# Designing a minibinder against a Prevotellaceae HAD family hydrolase

How does a small helical protein cover a greasy patch without burying the polar groups around it? That is the problem posed by this site on a HAD family hydrolase from Prevotellaceae. Hydrophobic side chains from strands and a helix form its floor, while the surrounding loops offer charges and backbone groups that need water or a hydrogen-bond partner.

The target sequence, possibly one domain of the protein: MEKLKNIKAIAFDADDTLWALQNYFEDVEHEYCELLAEYGKEKEISAALFETESKNMADLGYGCKAFTISLVENAVKVSHGKVEANVIAQIVDLGKSLLHLDAKPLEGVEKTLACFREMKKYKLAVFTKGELMDQENKLWRSGLQRYFDVVTIVSDKTPKAYHRLCRELDVTPDELVMVGNSLGV

The starting 63-residue binder: SEEVEKLLKELDKLVKEESENFMGFLMILAAIYSKMDEKDRKEMEEKLDEYLAKMSEEQRKRQ

The predicted pose of the binder on its target:
């Protein structure tokens, strides 16, 4: 019975929607497990890392810094404190490498954003969870920032964060649609 | 053209399946839209409006 509202804004997730991220995390974890191979099999080290990350979520939240702390913490744990300092340095470098990704737009993304700008019907926004500096830097390196009217970076996608996005776009919730990857829709 | 018809078939498939790949849907639409004349663009924009409104409503129900 309700009338369909005219959509006035499209908000995009960033990581794994505009550019790849998850496979870089997976690559880092694989190399990390190789660095620690004398202390266990990859499956065992990976499971221990997941446990460490899960325990750290409440205090550290989501992001590359939290992940790097968990990598180091887990390395000390699985080695029973025997991991060498030079291995720890390599682990820190691995975690930091995620902060310097090129954030190259996924195939078709830039052309799609350009098309929607040309239509002149929709405000375009980024709405993403993450660390402010990391997300801003990735957006800048991607060259995609010029397509967006609003960039909203939050620590968590709560109802308050959603309403903040609506206010910044000057739309009601009925006038907004969100776009993410198949896992984060 | 034959290329446009193929893309329209893919778009219809994604809509019918209510595909979770919203970005994929938008990419196909963008590729077709640039190749359409003004009449076809207006028709496509109307279908897009309906699709986006439906997705927005579904997203709000999930919250």
């Amino acid at each position: 019975m309700e009338k369909l509202k005219n959509i006035k804004a499209i908000a995009f997730d960033a990581d794994d929607t505009l550019w790849a991220l998850q496979n870089y995390f997976e690559d880092v974890e694989h190399e990390y497990c190789e660095l620690l191979a004398e202390y266990g099999k990859e499956k065992e080290i990976s499971a221990a890392l997941f446990e460490t990350e899960s325990k750290n979520m409440a205090d550290l939240g989501y992001g590359c810094k939290a992940f790097t702390i968990s990598l180091v913490e887990n390395a000390v744990k699985v080695s029973h404190g025997k991991v060498e300092a030079n291995v720890i340095a390599q682990i820190v470098d691995l975690g930091k490498s995620l902060l310097h990704l090129d954030a190259k737009p996924l195939e078709g993304v830039e052309k799609t954003l350009a098309c929607f700008r040309e239509m002149k019907k929709y405000k375009l926004a980024v709405f993403t969870k993450g660390e402010l500096m990391d997300q801003e830097n990735k957006l800048w390196r991607s060259g995609l920032q010029r397509y967006f009217d609003v960039v909203t970076i939050v620590s968590d996608k709560t109802p308050k964060a959603y309403h903040r996005l609506c206010r910044e776009l000057d739309v009601t919730p009925d006038e907004l649609v969100m776009v993410g990857n198949s896992l984060g829709v | 053209s034959e290329e446009v018809e193929k893309l329209l078939k893919e778009l219809d498939k994604l809509v019918k399946e209510e595909s979770e790949n919203f970005m994929g849907f938008l990419m196909i639409l963008a590729a077709i839209y640039s190749k359409m004349d003004e009449k076809d663009r207006k028709e496509m924009e109307e279908k897009l409006d309906e699709y986006l409104a439906k997705m927005s409503e579904e997203q709000r129900k999930r919250q």

However plausible they look, all structures and binding effects here are computed, not measured.

At the start, the binder's second helix lays F22, M23, L26 and A30 across a surface that includes target F12, T112, F116 and V179. Its third helix brings L48, D49 and L52 against target Y122. Each round mutates the current lead, the best binder so far, and is judged against it.

1. A53K/S56Y leaves predicted binding about the same. K53 reaches target L4 and hydrogen-bonds to target N6, where alanine only grazed the surface. Y56 gives up serine's hydrogen bond to the target L176 backbone and rests on target L4, I7 and D174. Gains and losses may simply cancel, and the starting design remains the current lead.

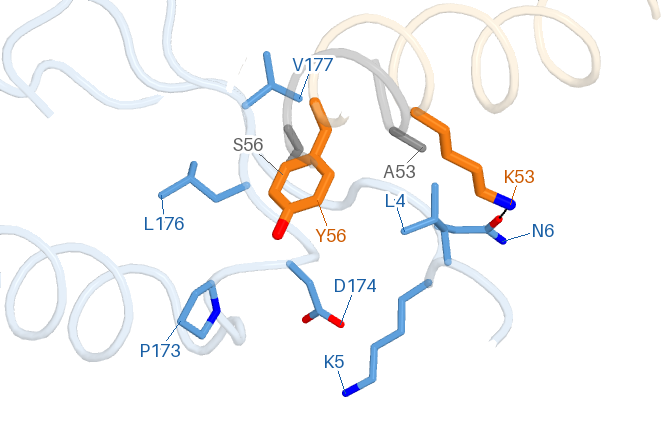
A53K/S56Y near target L4, N6 and D174, with old side chains in gray, new ones in orange and target residues in blue. Each close-up shows one of several predicted models, with close polar atoms joined by dashes; the text goes by what most predictions agree on, which may be fewer bonds.

2. R60Y is predicted to be tolerated, with no real gain or loss. The arginine lies against target P173 and D174, whereas the tyrosine finds no lasting partner. Those peripheral contacts therefore seem to matter little. The mutation is not kept.

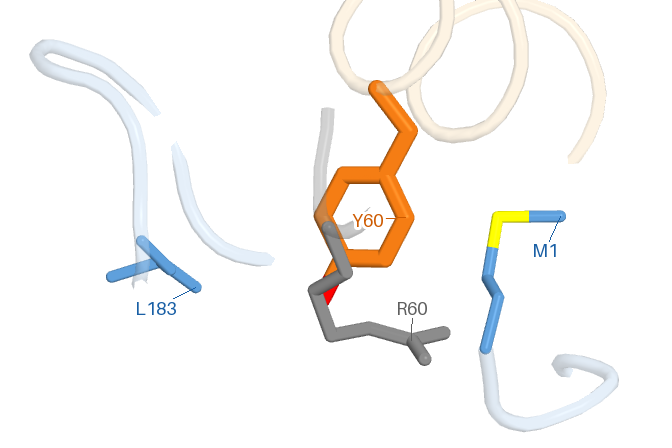
R60Y with target M1 and L183, the old binder overlaid on the new pose.

3. With F22M/A53I, the modelled interface improves. F22 touched target V179, and M22 spans both V177 and V179, perhaps because a flexible chain follows the strand better than a rigid ring. I53 adds packing against target N6. Either mutation could be responsible, and both enter the current lead.

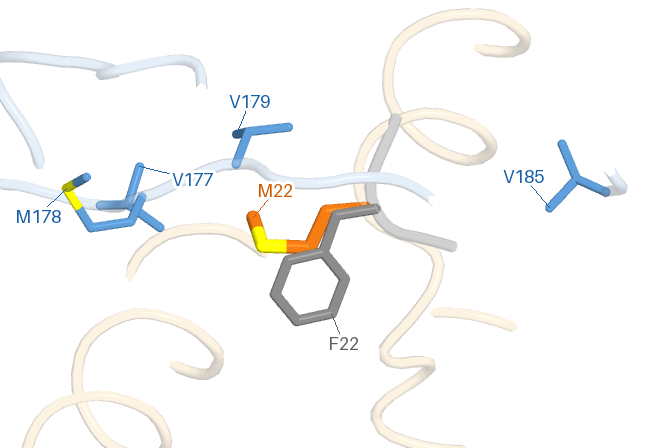
F22M beside target V177, M178, V179 and V185.

4. L48A is predicted to weaken binding. The leucine fits against target F116, M119 and Y122, but alanine barely reaches Y122, and binder I53 also loses its contact with target N6. This lone mutation suggests that position 48 needs enough hydrophobic bulk to fill its corner. Leucine stays.

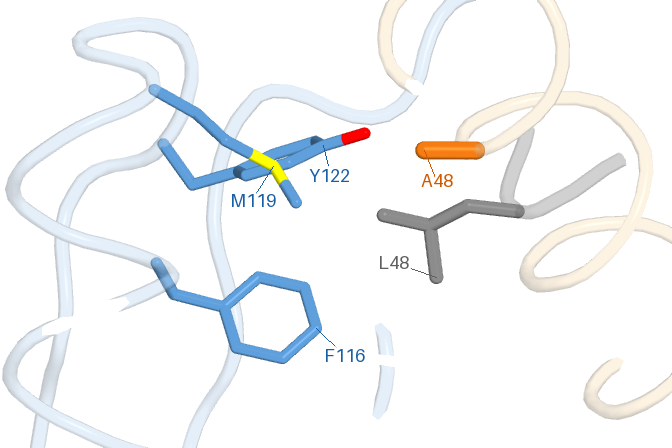
L48A facing target F116, M119 and Y122.

5. K9E/A30E underperforms in silico and is dropped. Position 9 has no stable contact with the target as either residue. A30 sits against target T112 and C115, and glutamate keeps those neighbors while reaching target K111. Putting a carboxylate in this snug spot may cost more than the nearby lysine repays, though K9E could also contribute.

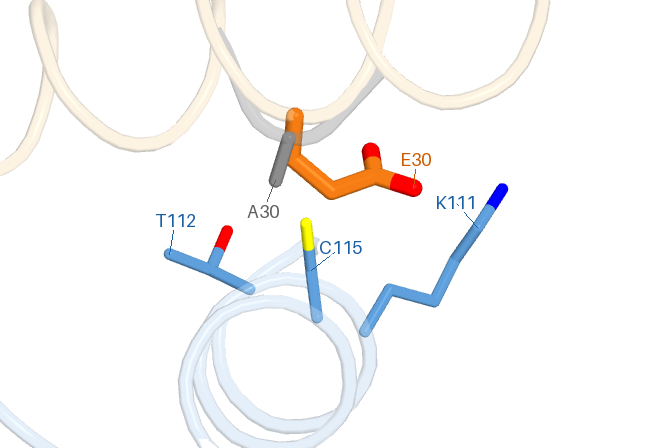
A30E alongside target K111, T112 and C115.

6. N21V/L26M is predicted to weaken binding sharply. Unlike the unengaged asparagine, V21 contacts target V177 and V179 and makes a backbone hydrogen bond to target G180, but binder M22 loses both valines. M26 keeps target F116 and V179 while trading F12 for I10. The new contacts apparently fail to replace the old arrangement, and the pair is discarded.

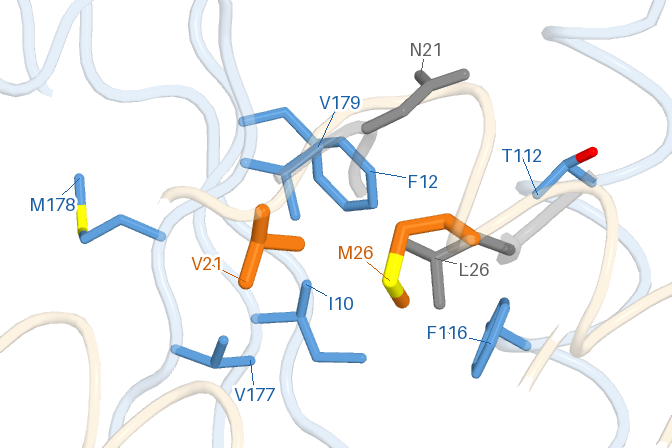
N21V/L26M among target I10, F12, F116, V177 and V179.

7. S34M/E45L/E50D/Q59I is predicted to be severely damaging. The variant has no reliable bound pose, so only the old contacts can guide us. E45 formed a salt bridge with target K121 and Q59 hydrogen-bonded to the target M178 backbone, while S34 and E50 had no regular partners. The new aliphatic side chains cannot make those polar bonds, but the cause remains unresolved. The current lead stands.

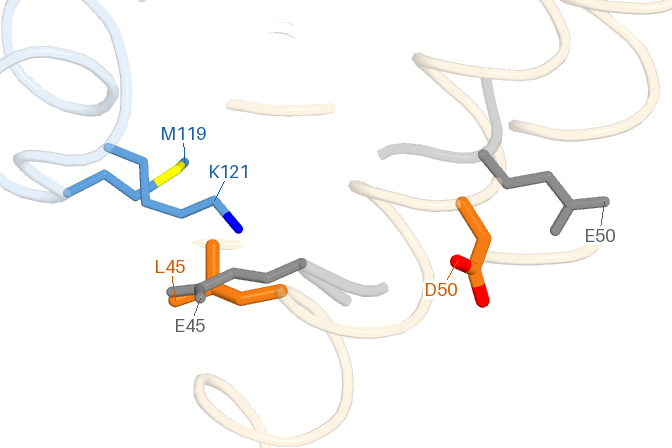
E45L/E50D near target M119 and K121, with the variant overlaid on the earlier design's pose.

8. M23E/E45D/E57K/R60D falls far behind in silico, and its placement on the target is uncertain. M23 was nestled among target F12, V109, T112 and V179, an unwelcoming place for a charge, which makes M23E a natural suspect. However, E45D also shortens the partner of target K121, and the other mutations reverse charges near target L4 and D174. None is kept.

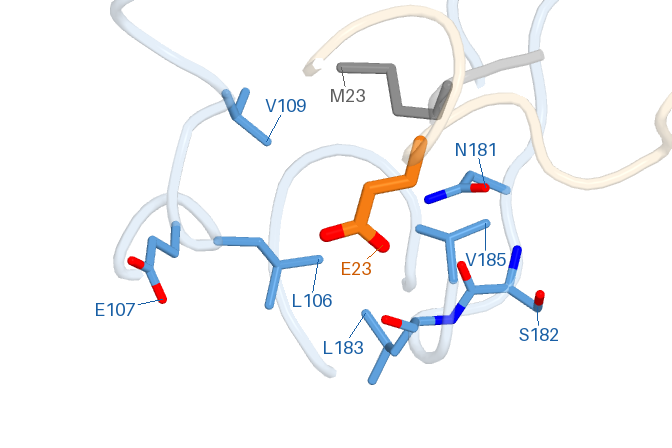
M23E near target V109, N181 and L183, with the variant superposed on the earlier design's pose.

9. N21T/M27I/L29V/Q59I is predicted to strengthen binding. T21 brushes target S182, I27 keeps target G108 but leaves T112, and V29 stays marginal near target F116. I59 loses glutamine's hydrogen bond to target M178. Elsewhere, binder M23 gains target T17, and binder D49 hydrogen-bonds to the target I7 backbone, so the benefit may come from a subtle resettling. All four mutations are carried forward, which also shows that Q59I, present in round 7, can be accommodated.

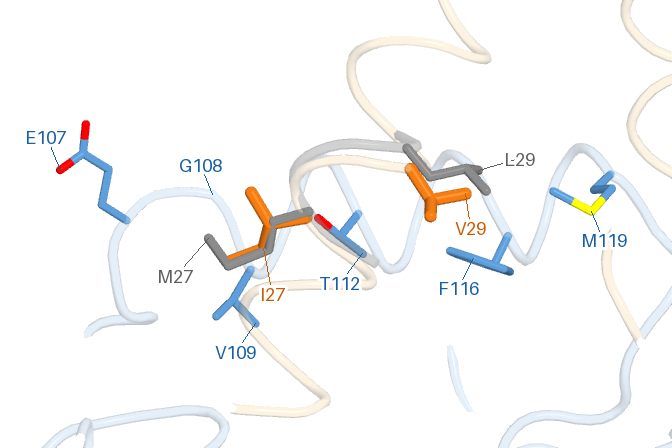
M27I/L29V opposite target G108, T112, F116 and M119.

10. Under A30D/Y33L, the modelled interface deteriorates drastically, leaving no trustworthy pose. A30 lay against target T112 and C115, and Y33 covered target C115 and M119. As in round 5, an acid at position 30 may be hard to bury, although losing the aromatic ring could matter too. The current lead is unchanged.

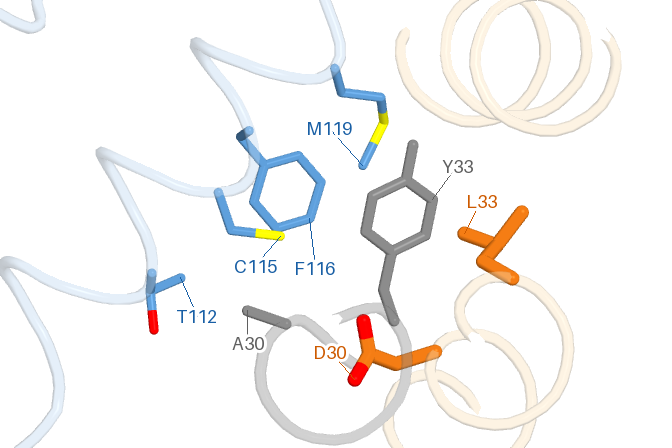
A30D/Y33L by target T112, C115 and M119, with the variant placed on the earlier design's pose.

11. L26Y/I27Y is predicted to be highly damaging, and no convincing complex emerges. L26 occupied the space between target F12, F116 and V179, while I27 lay close against target G108. Tyrosines are plausibly too bulky for such close quarters, and neither is retained.

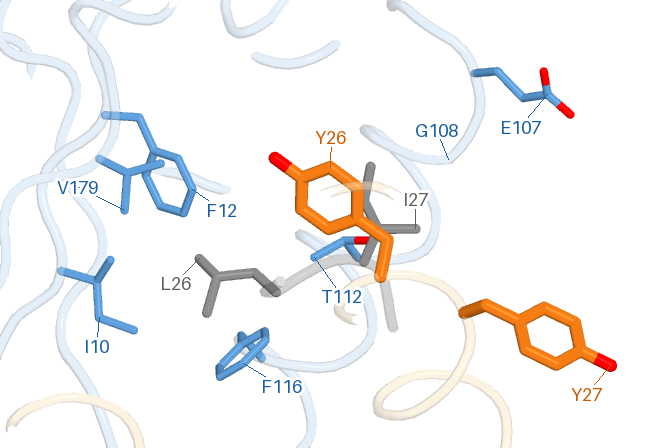
L26Y/I27Y near target F12, G108, F116 and V179, with the variant overlaid on the earlier design's pose.

12. L26A/S34D underperforms by a wide margin in silico and is set aside. Alanine loses leucine's contacts with target F12, F116 and V179 and only skims T112. D34 loses serine's faint contact with target C115, the binder shifts, and its I27 leaves target G108. Together with rounds 6 and 11, this suggests that leucine's particular shape suits position 26, though it is never mutated alone.

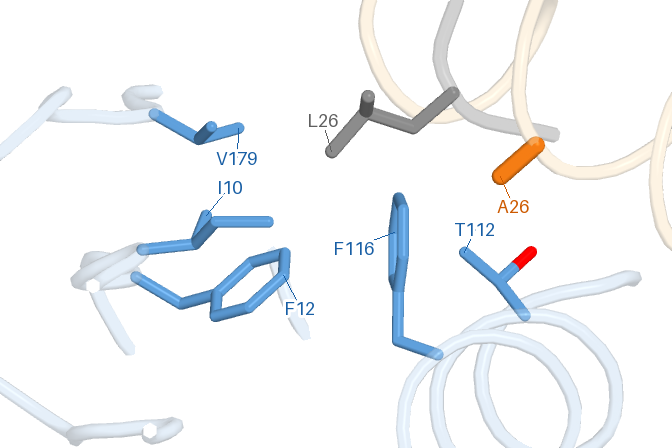
L26A facing target F12, T112, F116 and V179.

13. E20M is predicted to be advantageous and joins the current lead. Neither glutamate nor methionine holds a consistent contact with the target from this loop position, so direct contacts do not explain the gain. Removing the charge might change how the loop settles.

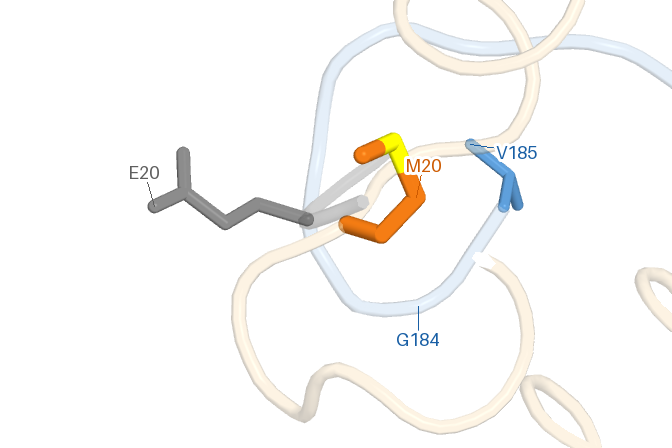
E20M with target G184 and V185.

14. The modelled interface deteriorates with E18W/G24P. E18 lightly touched target L183 and G24 grazed target N181, and neither replacement engages the target. Such faint contacts explain little, but proline could strain the early part of the binder's second helix. Both mutations are left behind.

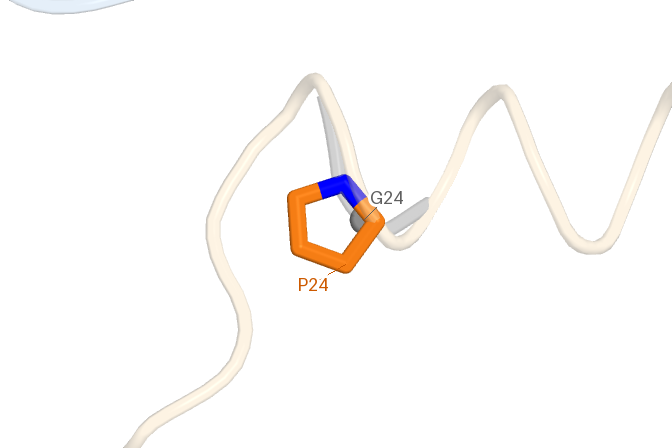
G24P, with no target residue near enough to be drawn.

15. T21I/S56W is predicted to weaken binding. In the current lead, T21 now hydrogen-bonds to target N181 and sits against N181, S182 and L183. Isoleucine lacks the hydroxyl and loses these contacts, while W56 turns serine's glancing contact with target L4 into firmer packing. The lost polar fit may outweigh that gain, and the pair is not adopted.

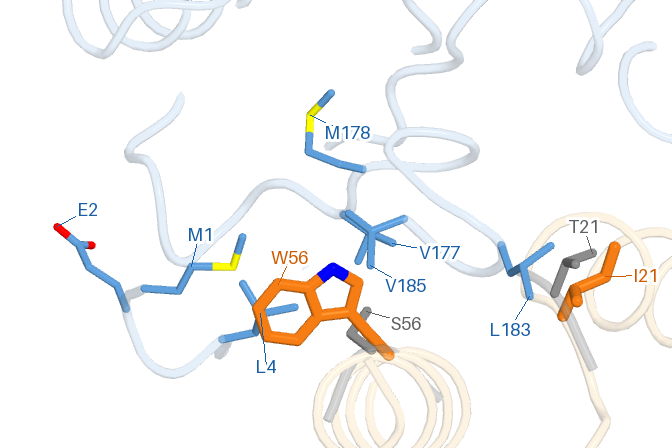
T21I/S56W with target L4, V177, L183 and V185.

The best design overall is the one from round 13, carrying E20M/N21T/F22M/M27I/L29V/A53I/Q59I. It far outperforms the start in silico, and its interface is modelled with confidence.

Its sequence: SEEVEKLLKELDKLVKEESMTMMGFLIIVAAIYSKMDEKDRKEMEEKLDEYLIKMSEEIRKRQ

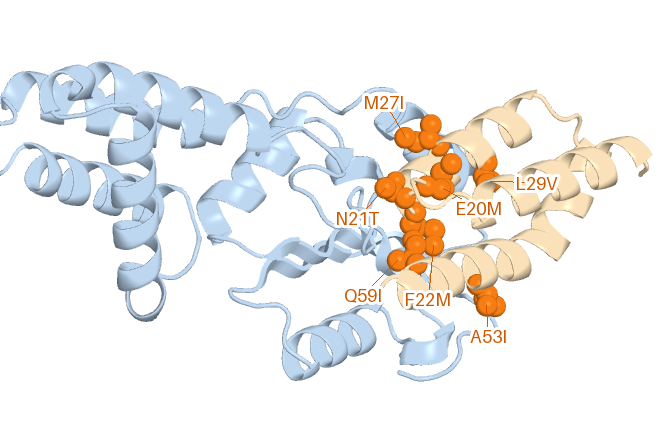
The final complex, with the target in pale blue, the binder in pale orange and side chains that differ from the start as orange spheres.

For this target, the predictions favor a closely fitted hydrophobic center. Binder M22 covers target V177 and V179, while binder M23 and L26 meet target F12 and V179, with L26 also reaching F116. A small A30 suits target T112 and C115, and binder Y33 and L48 cover target M119. The need for bulk at position 48 is the best isolated of these preferences, since the others come from combined mutations.

At the rim, the models favor well-placed polar groups: binder T21 bonding to target N181, and binder D49 engaging target K121, Y122 and the I7 backbone. Binder I53 and I59 add nonpolar packing against target L4 and I7, and G184 and V185, respectively. An uncharged methionine is preferred to glutamate at binder position 20.

On the binder, the predictions argue against acids at 23 or 30, replacing L26, shrinking L48, proline at 24 and purely hydrophobic residues at 21. Large aromatics at 56 or 60 bring no predicted advantage in the variants tried.